# Nanobody mutations against a Methylobacterium DUF6894 protein

The target was a DUF6894 family protein from Methylobacterium.

Target sequence: MRYYIDIEDRQRHSFDCEGIELPDLEAAKAEAIAVILDVCRDAFIGRMQDELTASVRDESGGMLFRAKLLLHKERLG

Starting nanobody, numbered sequentially along the chain: EVQLQASGGGLVQAGGSLRLSCAASRSIRTFKSMGWYRQAPGKQRELVASISSGGSTDYPDSVKGRFAISRDNAENTVYLQMNSLKPEDTAVYYCNTERHLGDTFWGQGTQVTVSS

None of these binders was made or assayed; all structures and binding effects are computed predictions.

## CDR1 and CDR3 at the acidic helix

Trial 1 put aspartate in place of Phe31 in CDR1 and came out level with the starting design in the prediction. The phenylalanine had only grazed the target's Asp38. The aspartate brought a like charge near it, and the binder's Thr30 and Arg99 lost some packing, at no evident cost. The mutation was not kept.

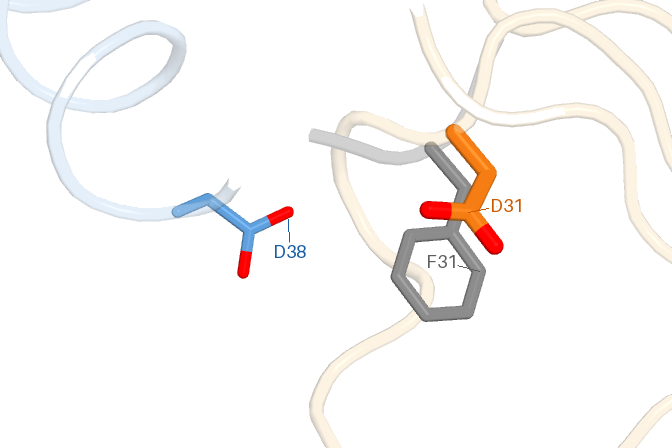
Aspartate in place of Phe31 near target Asp38, with the old side chain gray, the new one orange and target residues blue. Throughout, dashed lines are the polar contacts of just the one model drawn; some don't hold up in repeat predictions, and the text doesn't count them.

Trial 2, alanine in place of Arg99 in CDR3, underperformed in silico and was dropped. The arginine had formed salt bridges with target Asp38 and Asp42, hydrogen-bonded to the Asp38 backbone and rested against Val39. With alanine, the binder could not be placed reliably, suggesting that these contacts helped anchor it.

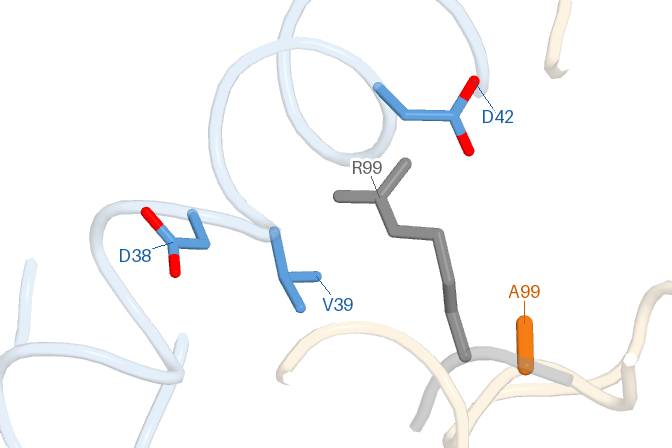
Alanine in place of Arg99, with target Asp38, Val39 and Asp42.

In trial 3, proline in place of Phe105 in CDR3 was inferior by the score and was discarded. The binding arrangement became uncertain, although the phenylalanine had only brushed target Asp42. The contacts did not explain this; proline may have distorted the loop's backbone.

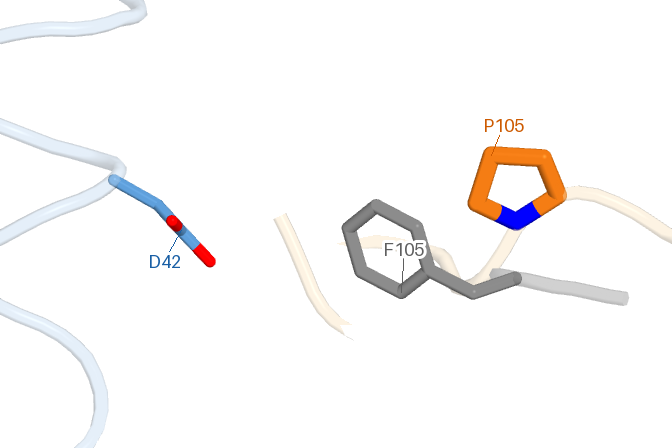
Proline in place of Phe105, with target Asp42.

## CDR2 near the target's Ile20

With tryptophan in place of Ser53, trial 4 came out ahead in the prediction and became the working design. The serine had scarcely reached target Ile20. The tryptophan lay against target Ile5, Ile20, Glu31 and Val35 and hydrogen-bonded to Glu31. Its broad ring and NH donor appeared to suit a hydrophobic patch with an acidic edge.

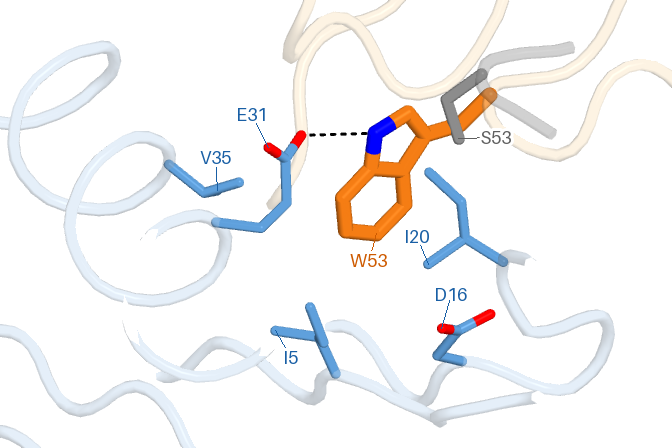
Tryptophan in place of Ser53, with target Ile5, Asp16, Ile20, Glu31 and Val35.

Trial 5, lysine in place of Trp53, underperformed in silico, so tryptophan stayed. Lysine kept contact with target Ile20 and formed a salt bridge with Glu31, but gave up Ile5 and Val35. Covering the hydrophobic surface seemed to matter more than pairing the charge.

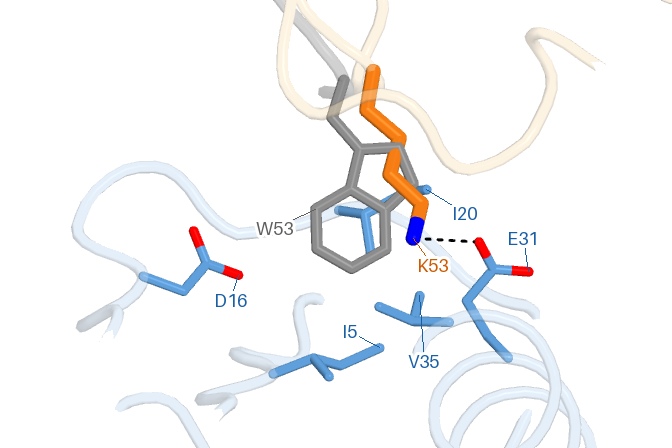
Lysine in place of Trp53, with target Ile5, Asp16, Ile20, Glu31 and Val35.

## CDR3 between strand and helix

Alanine in place of Leu101 came out behind in the prediction in trial 6 and was not kept. The backbone hydrogen bond to target Arg12 survived, but the leucine's packing against target Ile7, Glu8, Arg12 and His13 vanished. So did the salt bridge from binder Asp103 to target Arg47. Alanine was probably too short to fill the site.

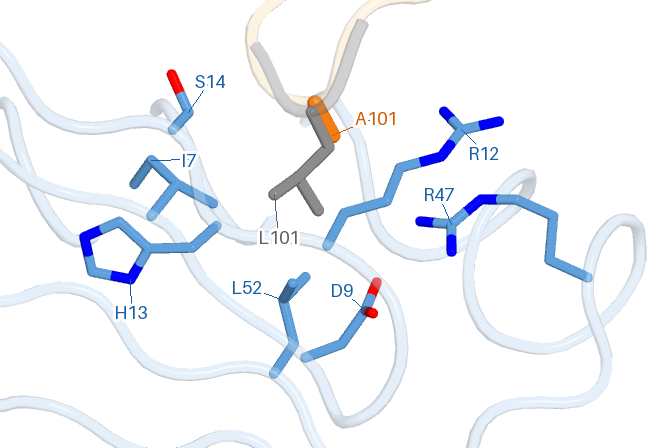
Alanine in place of Leu101, with target residues including Ile7, Arg12 and His13.

Trial 7 put phenylalanine in place of Gly102, was superior by the score and was carried forward. Where glycine had made no lasting contact, the ring met target Val39, Asp42, Ala43 and Arg47. The binder's Lys32 and His100 also gained hydrogen bonds to target Ser14. The added contacts apparently outweighed the losses, which included the bridge from binder Asp103 to target Arg47.

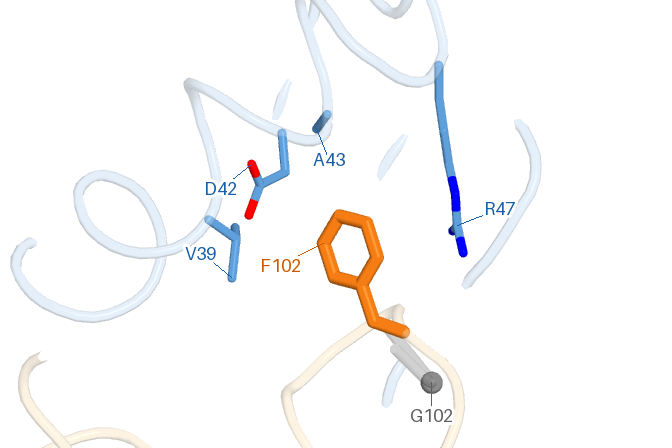
Phenylalanine in place of Gly102, with target Val39, Asp42, Ala43 and Arg47.

Trial 8 combined histidine in place of Arg99 with tyrosine in place of Phe102, and outperformed the working design in silico. Both were kept. Histidine traded the arginine's salt bridges for a hydrogen bond to target Asp42 and packing against Val39 and Asp42. Tyrosine retained most of the ring's contacts, reached target Arg12 and hydrogen-bonded to Asp9. In CDR1, Ser27 took over from Thr30 in bonding to target Asp38. Neither mutation could be credited alone.

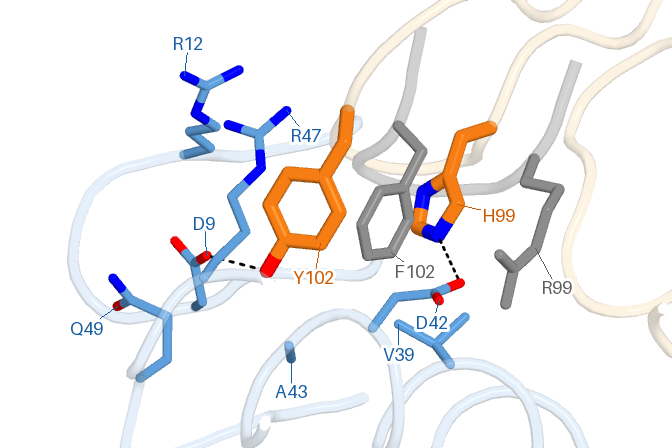
Histidine in place of Arg99 and tyrosine in place of Phe102, with target residues including Asp9, Arg12, Val39 and Asp42.

## Around the target's Asp38, Asp42 and Arg47

In trial 9, serine in place of Asp103 in CDR3 was about equal by the score, and aspartate stayed. The salt bridge to target Arg47 became a hydrogen bond, suggesting that a neutral polar partner could serve about as well.

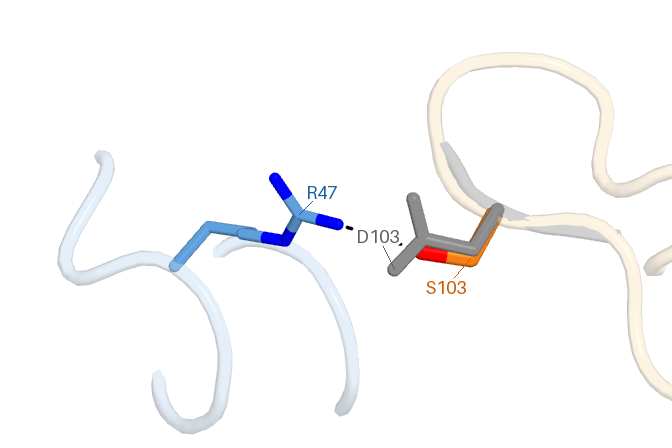
Serine in place of Asp103, with target Arg47.

Trial 10, lysine in place of Ser27 plus glutamate in place of Thr30, came out behind in the prediction, and both CDR1 mutations were dropped. Lysine still touched target Asp38 but lacked the serine's hydrogen bond. Glutamate sat more firmly against the helix than threonine had, yet brought negative charge near target Asp42, which lost its contacts with binder His99. Either mutation could have been responsible.

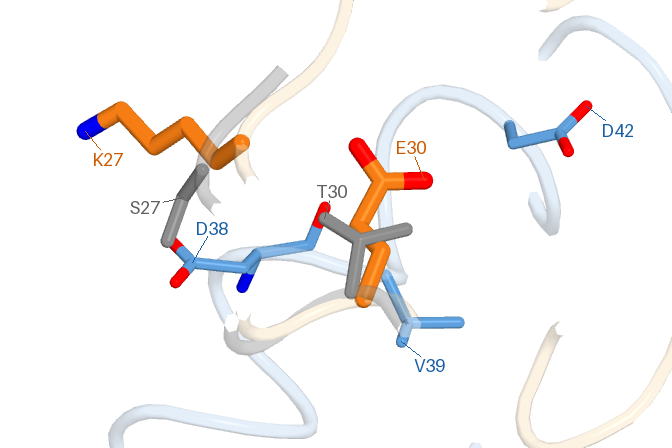
Lysine in place of Ser27 and glutamate in place of Thr30, with target Asp38, Val39 and Asp42.

Arginine in place of Asp103 was far inferior by the score in trial 11 and was discarded. The salt bridge with target Arg47 gave way to a glancing contact, and binder Arg29 lost its packing along the helix. A long, positive side chain was probably a poor neighbour for the target's arginine.

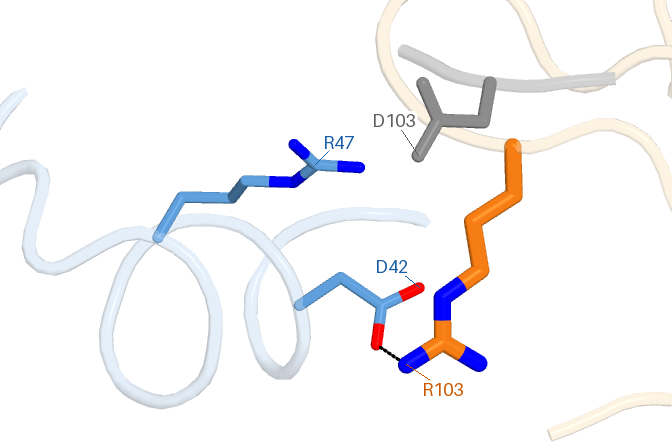
Arginine in place of Asp103, with target Asp42 and Arg47.

Trial 12 put glycine in place of Tyr102 and underperformed in silico, so tyrosine remained. The hydrogen bond to target Asp9 and the broad ring contact disappeared, leaving a faint touch on Arg12. Binder Leu101 also exchanged target Ile7, Glu8 and Asp9 for Val39 and Ala43. The ring may therefore have both covered the target and positioned its neighbour.

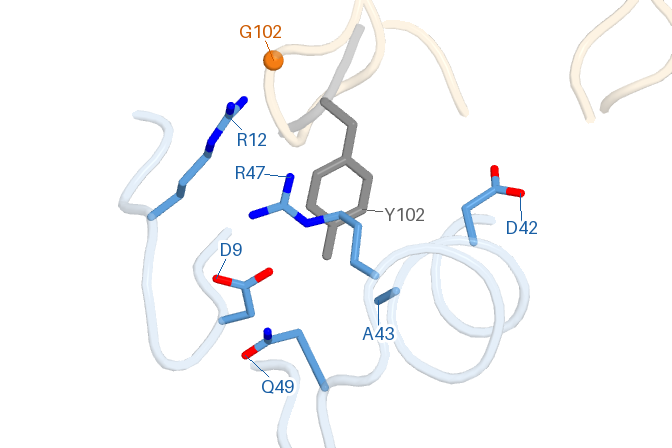
Glycine in place of Tyr102, with target residues including Asp9, Arg12, Asp42 and Arg47.

With tyrosine in place of Asp103, trial 13 came out far behind in the prediction and was set aside. The ring lay against target Asp42, Ala43 and Arg47, but the salt bridge was gone. Since serine had been tolerated, the likelier problem was bulk or the lack of any polar bond to Arg47, rather than lost charge alone.

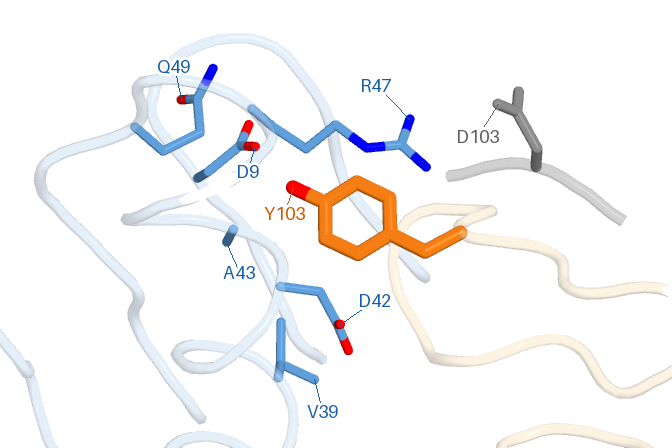
Tyrosine in place of Asp103, with target residues including Asp42, Ala43 and Arg47.

## The centre of CDR3 and its flanks

Trial 14, tryptophan in place of His100, outperformed in silico and became the working design. It preserved the backbone hydrogen bond to target Ser14 and the contact with Val35, while adding Ile7 and Val39. The larger ring plausibly filled the hydrophobic space between strand and helix more fully. Binder Lys32 also gained hydrogen bonds to target Ser14 and the Phe15 backbone, while binder Trp53 let go of target Val35.

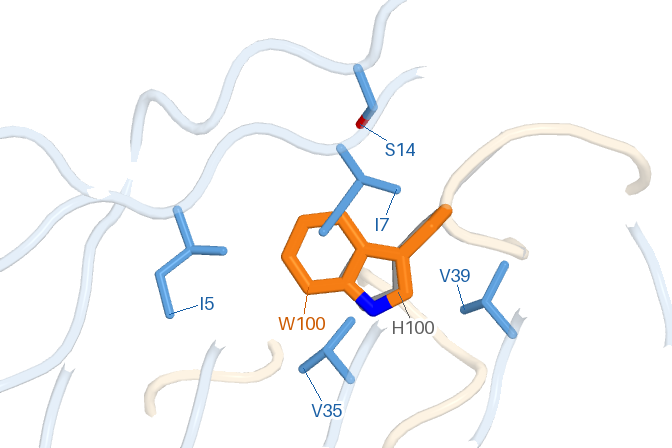
Tryptophan in place of His100, with target Ile5, Ile7, Ser14, Val35 and Val39.

In trial 15, arginine in place of Leu101 was far inferior by the score and was rejected. It formed salt bridges with target Asp9 and Asp50, but left Ile7, Glu8 and His13 and approached the positive Arg47. Binder Tyr102 lost its hydrogen bond to target Asp9. The new charge pairs apparently could not make up for the repulsion and the lost leucine fit.

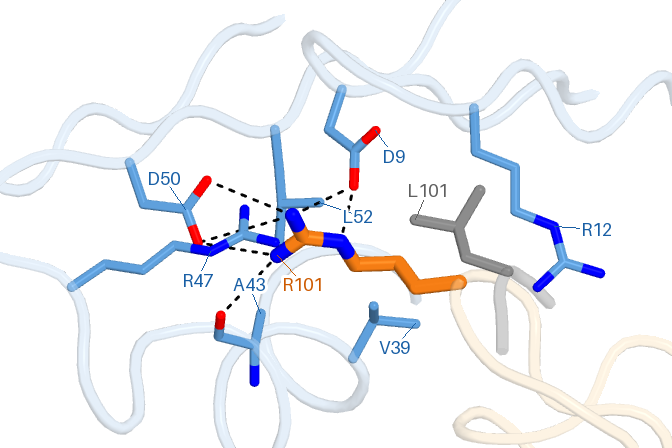
Arginine in place of Leu101, with target residues including Asp9, Arg47, Asp50 and Leu52.

Tyrosine in place of His99 underperformed heavily in silico in trial 16, and histidine stayed. The tyrosine touched target Val39 and bonded to the Asp38 backbone, but abandoned the histidine's hold on Asp42. CDR1 contacts shifted too, with Ser27 losing its bond to target Asp38. Both arginine and histidine had engaged Asp42, so that link may have been what alanine and tyrosine lacked.

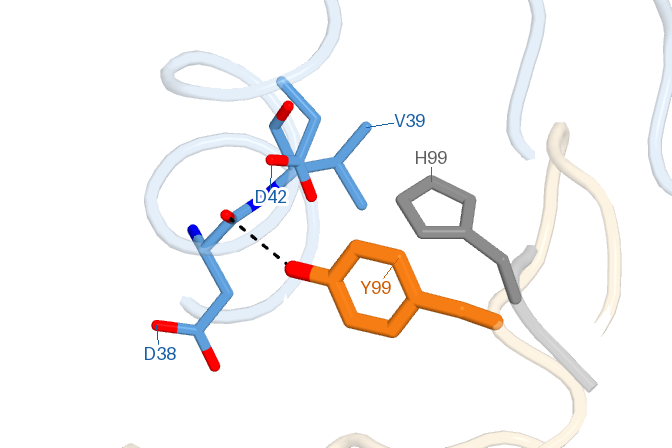
Tyrosine in place of His99, with target Asp38, Val39 and Asp42.

Trial 17 put glutamate in place of Asp103 and came out about even in the prediction; it was not adopted. The salt bridge to target Arg47 persisted, although binder Tyr102 lost its packing against target Asp9. Either acid seemed able to reach the arginine.

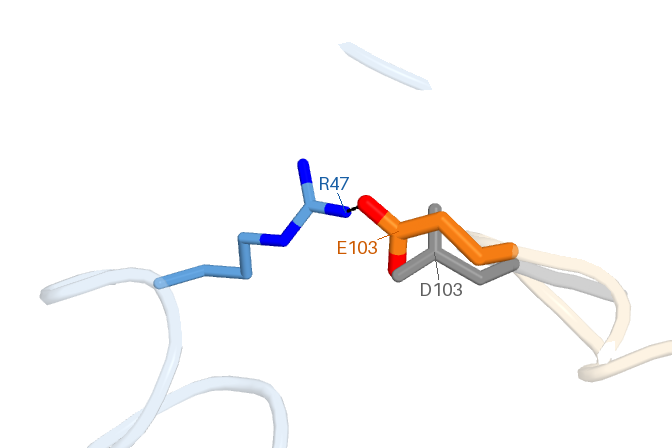
Glutamate in place of Asp103, with target Arg47.

## The whole interface

The best design came from trial 14 and was far superior to the start by the score, with a confidently predicted interface. It carried tryptophan in place of Ser53, histidine in place of Arg99, tryptophan in place of His100 and tyrosine in place of Gly102.

Final sequence: EVQLQASGGGLVQAGGSLRLSCAASRSIRTFKSMGWYRQAPGKQRELVASISWGGSTDYPDSVKGRFAISRDNAENTVYLQMNSLKPEDTAVYYCNTEHWLYDTFWGQGTQVTVSS

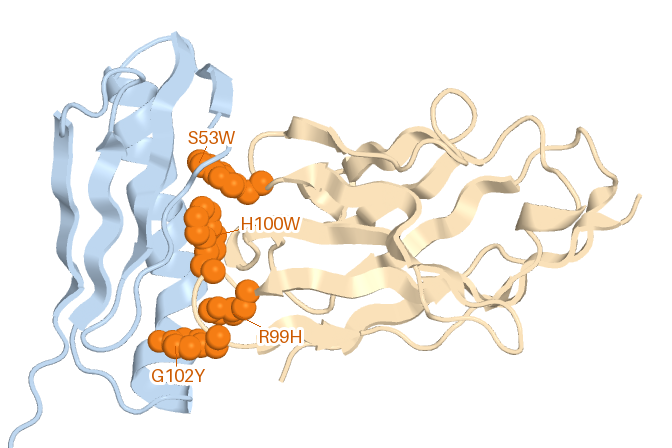
The final complex, with the target pale blue, the binder pale orange and side chains that differ from the start as orange spheres.

The predictions favored large hydrophobic side chains at four binder positions. Trp53 covered target Ile5 and Ile20, Trp100 spanned target Ile7, Val35 and Val39, and Leu101 fitted against target residues from Ile7 to His13. An aromatic ring at binder position 102 covered target Asp42, Ala43 and Arg47.

Around these, the predictions favored polar partners: a side chain at binder position 99 that could bond to target Asp42, and an acid or serine at 103 for target Arg47. In the final model, CDR1's Arg26, Ser27 and Arg29 also met the acids of the target's helix.

The predictions disfavored trimming binder positions 99, 101 or 102 to alanine or glycine, as well as lysine at 53, proline at 105 and the pairing of Lys27 with Glu30. The largest predicted penalties came from arginine at 101 or 103 and tyrosine at 99 or 103, even though each of those designs gained new contacts.